A methionine sits at the centre of this site on COMM domain-containing protein 1 from Dictyostelium discoideum, among helices and loops that mix hydrophobic and charged side chains. The binder is a nanobody, and residues are numbered sequentially along each chain shown. All structures and binding effects here are computed, and only experiments could confirm them.

Target sequence: MDQPKYFSSLLGFLLKKEYEKDEDCKSLETLKEMVFSEQDDVTLELIEFTYNKCFEIIQKASYSDMQISTFENIVKESDFTTVQQECLNKFWKVNKKKIHEIIYKTTRFNNSLQKISWRIDVKTKSKEISEINEPVSIVELKLKNTNTNNNNNNKNDLIRFEMDKNQLEETLQQINSIQKHLQAKSL

Starting nanobody, the first reference: QLQLVESGGGLVQAGGSMRLSCAASGTYTSYSAGWHRQAPGKQRELVAKIWYDIIIIDDSVKGRFTISRDNTKNTVYLQMNSLKVEDTAVYYCAARLLSDPGKKYWGQGTQVTVSS

Predicted structure:
């Protein structure tokens, strides 16, 4: 499998099978029959060996969102041929971002925050107090649901709640703490 | 049953261009499709094949021939540029269905003649 056209085709199928989860690309027999059926020297055993070798490196790279230069160094130190190394490097350069986005979507929480909206209201009456003047905030969080409700991805998951001044101050302190921890981890 | 209808062959001068079409009918499943050619006195050889966006093209025509497909028409195209006398052959469309990949379907062939 040292011809760039065959090796690149195998990597293209790998992308479809392992990351895009294409329904038609579930087995290596399918690759042999649909793509390599006219190449008698491309046996299923050769496909399996080459595929597993490629997937080992690509899976490792995808898990860490590996930088292009780091990937090139690992591939250079491998037992792949020069032609195979060129195909692998091109594959990673072209598909790195797409693979990262696929993995990100499958590992995040079901809900993500899209937008925060707010207003200030003044409470003027209660049952036990004839007149009060307490400012309160009404906060609205718009969430994007990544759940399998595919035909209605225009989700309207809204959370509204009331916060007084003390609750708002405590919340701000927690958010600032979260932000500091995120900045420390990004290094 | 998959049916393949070829069109676009004929006579062309060397250096010219020609486009072959292979329309598939009667399929609801994924299929790989491509072109083989057979010159007089020679064995039939693969020219190009496409499945999804996975392409194999023979080295002898690389850079001159391009294979593509239009899924809305279930049609596969072979664009042949910079034609040479050596490209003279009967061109056959071939396909395999994902649902029965052991069975290969053939078109009836179309003659391409490149004159000097």
């Amino acid at each position: 499998m040292d011809q760039p056209k065959y090796f690149s085709s195998l990597l293209g199928f790998l992308l479809k099978k392992e990351y895009e989860k294409d329904e038609d690309c579930k087995s290596l027999e399918t690759l042999k029959e649909m793509v390599f059926s006219e190449q008698d020297d491309v046996t299923l055993e050769l496909i399996e060996f080459t595929y597993n070798k490629c997937f080992e490196i690509i899976q490792k790279a995808s898990y860490s969102d590996m930088q292009i230069s780091t990937f090139e160094n690992i591939v250079k130190e491998s037992d792949f041929t020069t032609v195979q190394q060129e195909c692998l490097n091109k594959f990673w350069k072209v598909n790195k971002k797409k693979i990262h986005e696929i993995i990100y979507k499958t590992t995040r929480f079901n809900n993500s925050l899209q937008k925060i909206s707010w207003r200030i209201d003044v409470k003027t009456k209660s049952k036990e107090i004839s007149e009060i003047n307490e400012p309160v905030s009404i906060v609205e969080l718009k969430l994007k649901n990544t759940n399998t409700n595919n035909n209605n991805n225009n989700k309207n998951d809204l959370i509204r709640f009331e916060m007084d001044k003390n609750q708002l101050e405590e919340t701000l302190q927690q958010i600032n703490s979260i932000q500091k921890h995120l900045q420390a981890k990004s290094l | 049953q998959l049916q393949l209808v070829e069109s676009g062959g004929g006579l062309v001068q060397a250096g010219g261009s020609m486009r072959l079409s292979c329309a598939a009918s009667g399929t609801y499943t994924s299929y790989s499709a491509g072109w083989h050619r057979q010159a007089p006195g020679k064995q039939r050889e693969l020219v190009a094949k496409i499945w999804y966006d996975i392409i194999i093209i023979d080295d002898s025509v690389k850079g001159r021939f391009t294979i593509s497909r239009d899924n809305t028409k279930n049609t596969v195209y072979l664009q042949m540029n910079s034609l040479k006398v050596e490209d003279t052959a009967v061109y056959y469309c071939a396909a395999r269905l994902l649902s029965d990949p052991g069975k290969k379907y053939w078109g009836q062939g179309t003659q391409v003649t490149v004159s000097s």

What does Ser32Leu/Leu98Arg, in CDR1 and CDR3, do to the nanobody? It is predicted to impair binding severely. In the reference, Ser32 hydrogen-bonds to the backbone of target Met34, and Leu98 lies against target Asp24 and Met34. The mutant cannot be placed reliably, so neither substitution can be singled out.

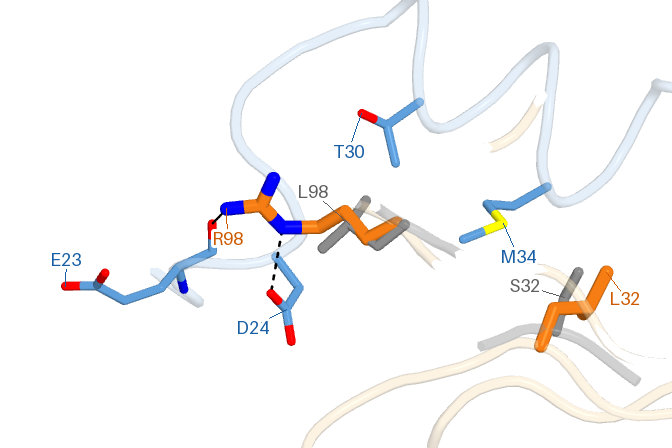
Ser32Leu/Leu98Arg near target Asp24 and Met34, with old side chains gray, new ones orange and target residues blue. Here and below, any dashes link polar atoms that lie close in one sampled model; the discussion ignores those that don't recur across predictions.

How does Ser30Lys/Arg96Ile/Leu98Trp fare? Predicted binding is greatly impaired. Ser30 of CDR1 only grazes the target, whereas Arg96 of CDR3 hydrogen-bonds to target Ser37. An isoleucine side chain cannot make that bond, and tryptophan may crowd the space Leu98 fills, but there is no dependable structure to check either idea.

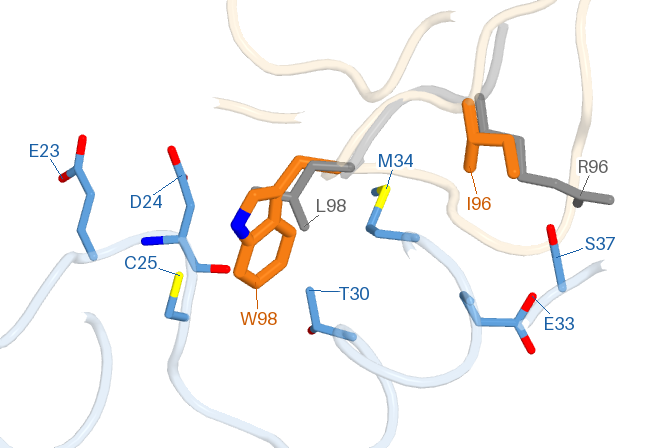
Arg96Ile/Leu98Trp beside target Asp24, Glu33, Met34 and Ser37.

What follows from Lys49Met/Ile54Val/Asp58Glu, all in CDR2? The model predicts a large impairment. Lys49 normally hydrogen-bonds to the target's Val35 backbone and Ser37, and pairs with its Glu38. Methionine lacks that polar chemistry, while valine shortens a side chain resting on target Phe13 and Val35. Binder Asp58 is peripheral. The mutant's position is too uncertain to divide the blame.

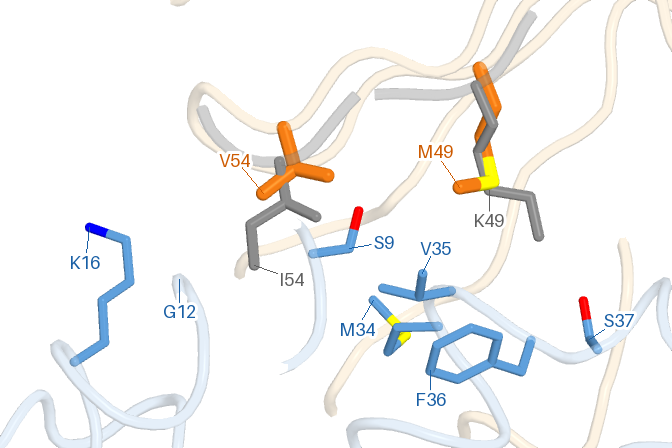
Lys49Met/Ile54Val with target Ser9, Val35 and Ser37.

What about Ser32Met/Trp51Phe/Arg96Asn, one substitution in each CDR? This combination is expected to impair binding. Met32 touches target Glu33 and Met34 but loses the backbone hydrogen bond. Phe51 no longer reaches target Phe13 and Val35, and Asn96 bonds to target Glu33 instead of Ser37. Any of these changes could contribute.

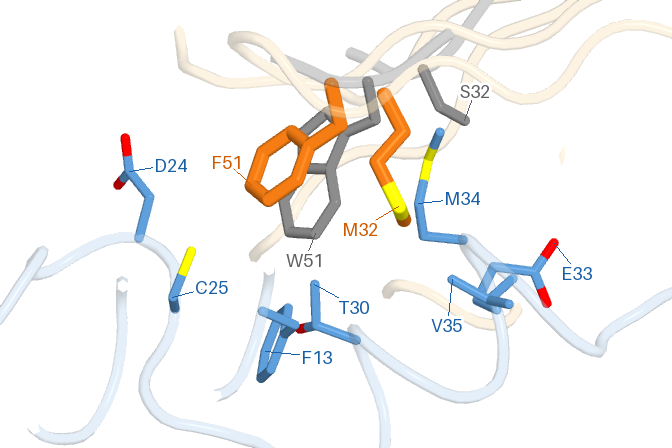
Ser32Met/Trp51Phe among target Phe13, Glu33, Met34 and Val35.

What does Ser32Leu do alone? It impairs predicted binding. Leucine still contacts target Met34 but has no hydroxyl to offer its backbone, and binder Lys49 loses its bond to target Ser37. Since both leucine and methionine forfeit the backbone bond, a small polar side chain seems to suit this spot.

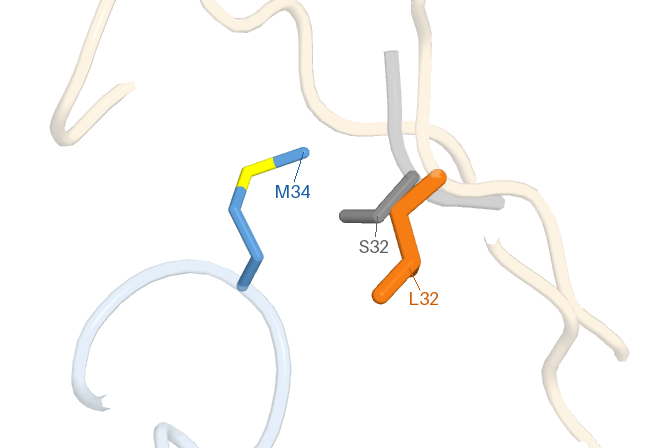
Ser32Leu next to target Met34.

How does Ser32Leu/Trp51Phe/Leu98Arg compare with the reference? Binding is predicted to be sharply impaired, and no trustworthy arrangement emerges. All three original residues touch target Met34, so replacing them together may dismantle the surface that holds it.

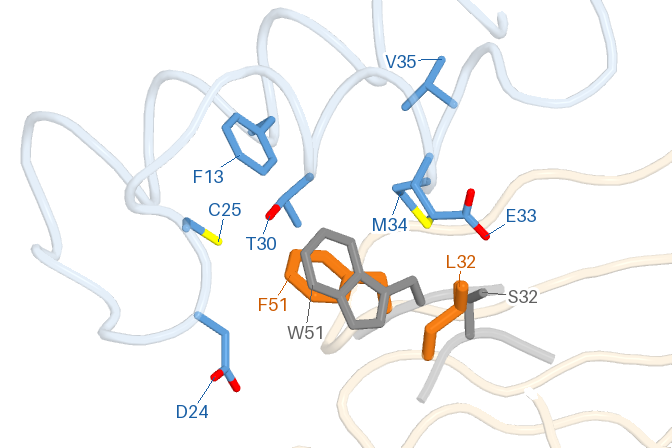
Ser32Leu/Trp51Phe with target Phe13, Cys25 and Met34.

What happens with Tyr31Leu/Pro101Ile/Lys104Gln, in CDR1 and CDR3? This mutant is predicted to improve binding and becomes the reference. Leu31 stays marginal, Ile101 rests on target Glu33 as proline does, and Gln104 gives up a salt bridge with target Glu38. Elsewhere, binder Lys49 gains a hydrogen bond to the target's Met34 backbone, and binder Arg96 settles against Glu33. The loops may seat better overall, though no single substitution can take the credit.

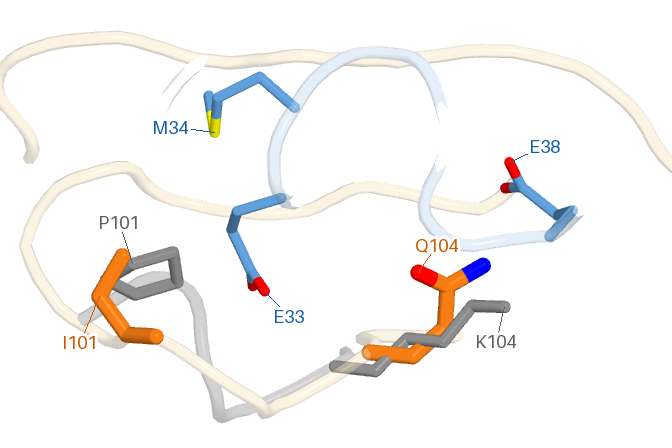
Pro101Ile/Lys104Gln near target Glu33, Met34 and Glu38.

What is the effect of Ser30Thr/Tyr52Lys? Computed binding improves, and both substitutions are carried forward. Tyr52, in CDR2, hydrogen-bonds to target Asp24, whereas lysine forms salt bridges with both Asp22 and Asp24 and also reaches Cys25. Binder position 30 still makes little contact. Matching this acidic loop with a positive charge is a plausible explanation, although Tyr52Lys is not tested alone.

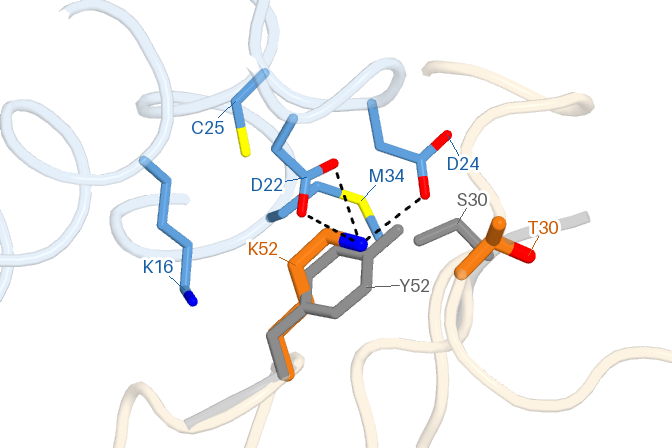
Ser30Thr/Tyr52Lys beside target Lys16, Asp22, Asp24 and Cys25.

Where does Thr30Lys/Lys49Gly/Leu97Ile lead? It probably impairs predicted binding, so the reference stays. Lys30 forms salt bridges with target Glu23 and Asp24, and binder position 97 remains at the fringe. Glycine, however, erases the network that Lys49 makes with target Met34, Val35, Ser37 and Glu38. That loss may outweigh the gains, even with binder Arg96 and Gln104 now engaging Glu38.

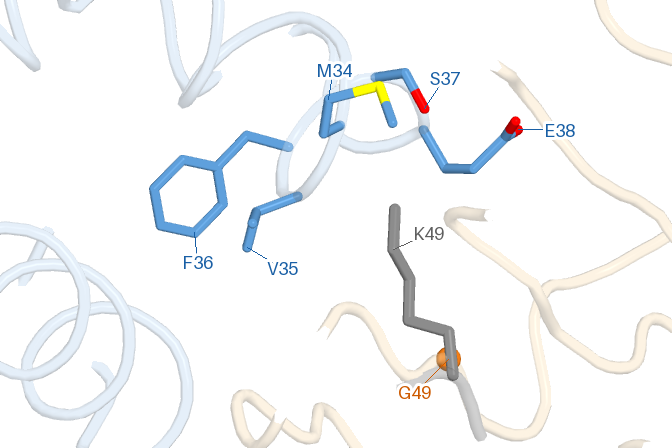
Lys49Gly facing target Met34, Val35, Ser37 and Glu38.

What comes of Trp51Gln/Ile57Glu/Arg96Phe? A severe impairment of binding is predicted, with no reliable placement. Trp51 spans target Phe13, Cys25, Thr30, Met34 and Val35, a largely hydrophobic patch that glutamine would cover poorly. Phenylalanine cannot reproduce Arg96's salt bridge to target Glu33 or its bond to Ser37. Binder Ile57 scarcely meets the target, but the three effects cannot be separated.

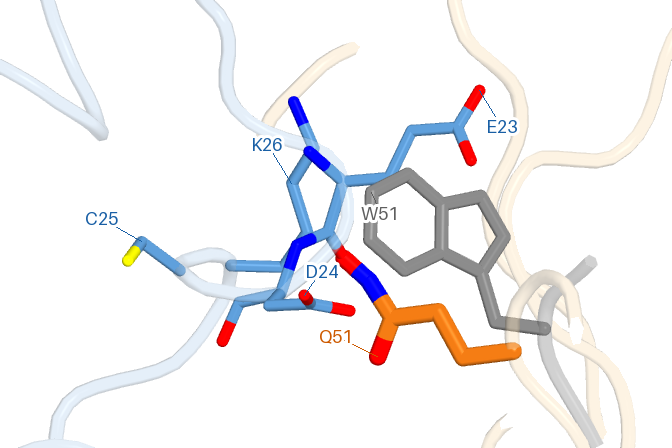
Trp51Gln, with the old binder laid onto the new pose, near target Glu23, Asp24, Cys25 and Lys26.

And Trp51Phe by itself? Predicted binding is essentially unchanged, and the reference keeps tryptophan. The smaller ring retains target Phe13, Cys25 and Met34 while letting go of Thr30 and Val35. An aromatic ring over this patch appears to be enough.

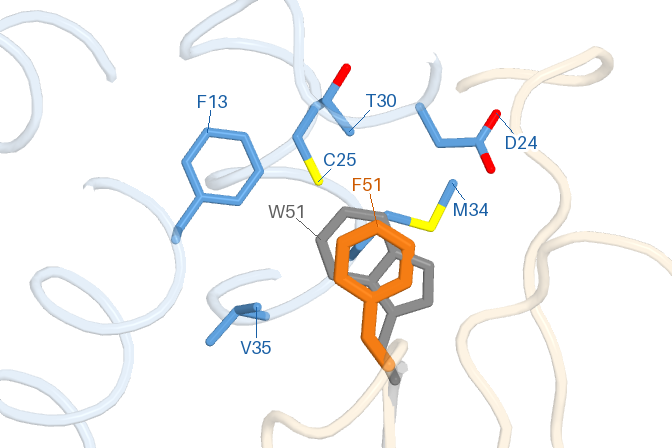
Trp51Phe against target Phe13, Cys25, Thr30, Met34 and Val35.

How does the nanobody respond to Ile54Asp/Gly102His? Its modelled binding is greatly impaired. Ile54 lies against target Ser9, Phe13, Lys16 and Val35, where aspartate would bring a charge next to hydrophobic groups. Gly102, in CDR3, bonds through its backbone to target Glu33, which a side chain might disturb. Both explanations are tentative because the mutant has no credible bound structure.

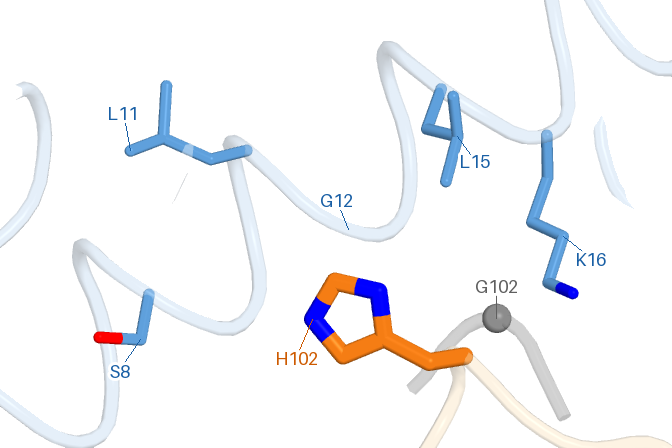
Gly102His, with the old binder laid onto the new pose, near target Leu11, Gly12, Leu15 and Lys16.

What does Thr30Lys do on its own? It is predicted to improve binding slightly and joins the reference. Threonine only brushes target Asp24, while the longer lysine rests against it. No salt bridge appears this time, though a positive charge probably suits the acidic loop. The result also suggests that Lys30 is not the liability in Thr30Lys/Lys49Gly/Leu97Ile.

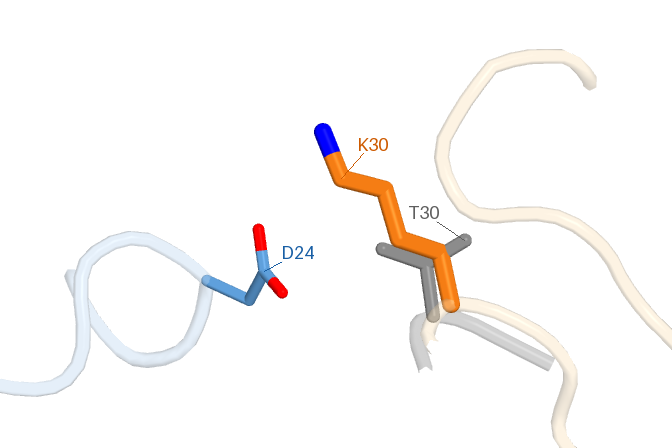
Thr30Lys beside target Asp24.

What results from Leu98Arg/Gly102His, both in CDR3? The pair impairs computed binding. Arg98 bonds to the backbone of target Asp24 but loses touch with target Thr30. His102 trades the backbone bond to target Glu33 for a hydrogen bond to Glu29, and binder Lys49 loses some packing. The new polar contacts apparently fail to compensate.

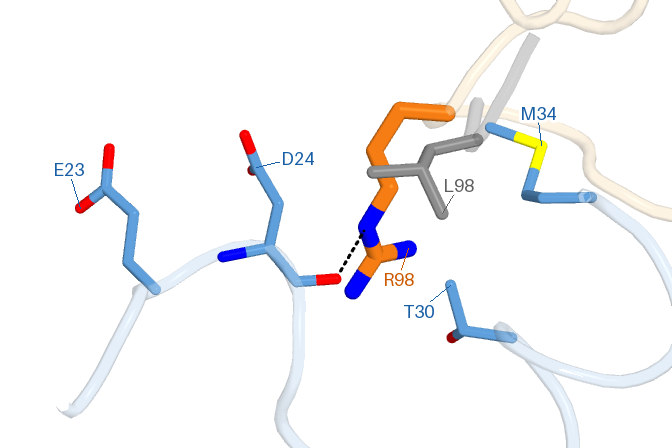
Leu98Arg with target Glu23, Asp24, Thr30 and Met34.

How does Leu98Arg behave alone? It is expected to impair binding. Arginine keeps leucine's contacts with target Asp24, Thr30 and Met34 and even adds a salt bridge to Asp24, so the contacts do not explain the result. Perhaps partly burying a charge beside the methionine costs more than the bridge returns.

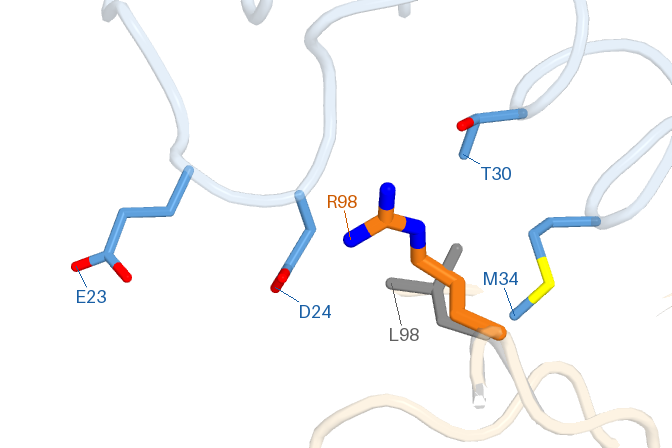
Leu98Arg near target Asp24, Thr30 and Met34.

What about Ile57Tyr, in CDR2? Predicted binding stays about level, and the substitution is not kept. Either side chain only skims target Lys5, which suggests that a larger ring has little to engage here.

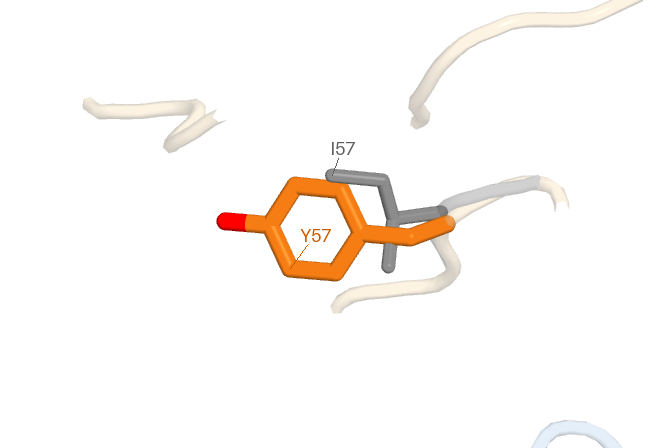
Ile57Tyr, with no target residue close enough to be drawn.

What does Ser32Leu/Gly102His bring? It is predicted to impair binding heavily. Leu32 and His102 still touch target Met34 and Glu33 respectively, but each position loses its hydrogen bond, and binder Lys49 loses its bond to target Ser37. Extra bulk at these two close approaches may keep the nanobody from seating fully.

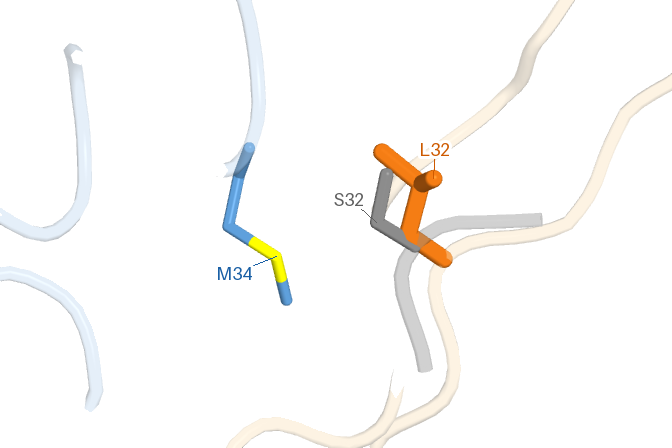
Ser32Leu against target Met34.

The best design carries Ser30Lys/Tyr31Leu/Tyr52Lys/Pro101Ile/Lys104Gln. It is predicted to bind far better than the starting nanobody, and its interface is modelled with confidence.

Final sequence: QLQLVESGGGLVQAGGSMRLSCAASGTYTKLSAGWHRQAPGKQRELVAKIWKDIIIIDDSVKGRFTISRDNTKNTVYLQMNSLKVEDTAVYYCAARLLSDIGKQYWGQGTQVTVSS

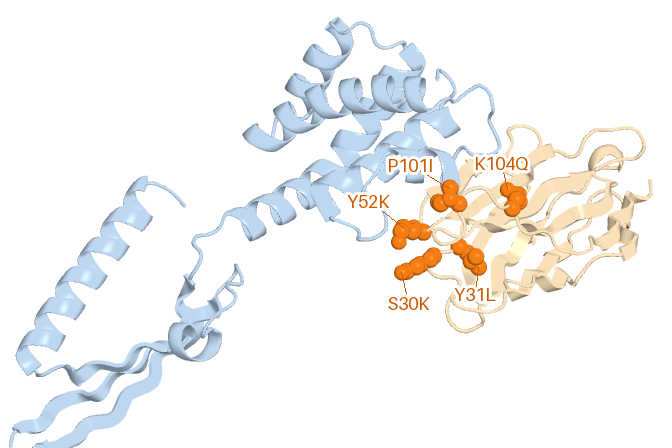
The whole final complex, with the target pale blue, the binder pale orange and side chains that differ from the start as orange spheres.

The predictions favor a binder that surrounds target Met34 with a small hydrogen-bonding serine at position 32, an aromatic ring at 51 and leucine at 98. Beside these, binder Ile54 and Ile56 cover the hydrophobic surface formed by target Tyr6, Phe13, Val35 and Phe36.

Around that core, they favor positive side chains facing the target's acids: Lys52 and, more modestly, Lys30 at the loop bearing Asp22 and Asp24, Arg96 at Glu33, and Lys49 at Glu38 and the nearby backbone. Binder Asp53 and Asp59 pair with target Lys16 and Lys5. Leu31, Ile101 and Gln104 of the binder are supported only as a set.

The predictions argue against bulky hydrophobic residues at binder position 32 and arginine at 98, even when it adds a salt bridge. With less certainty, since these changes appear only in combinations, they also discourage replacing Lys49, Arg96 or Gly102, or putting polar side chains at 51 and 54.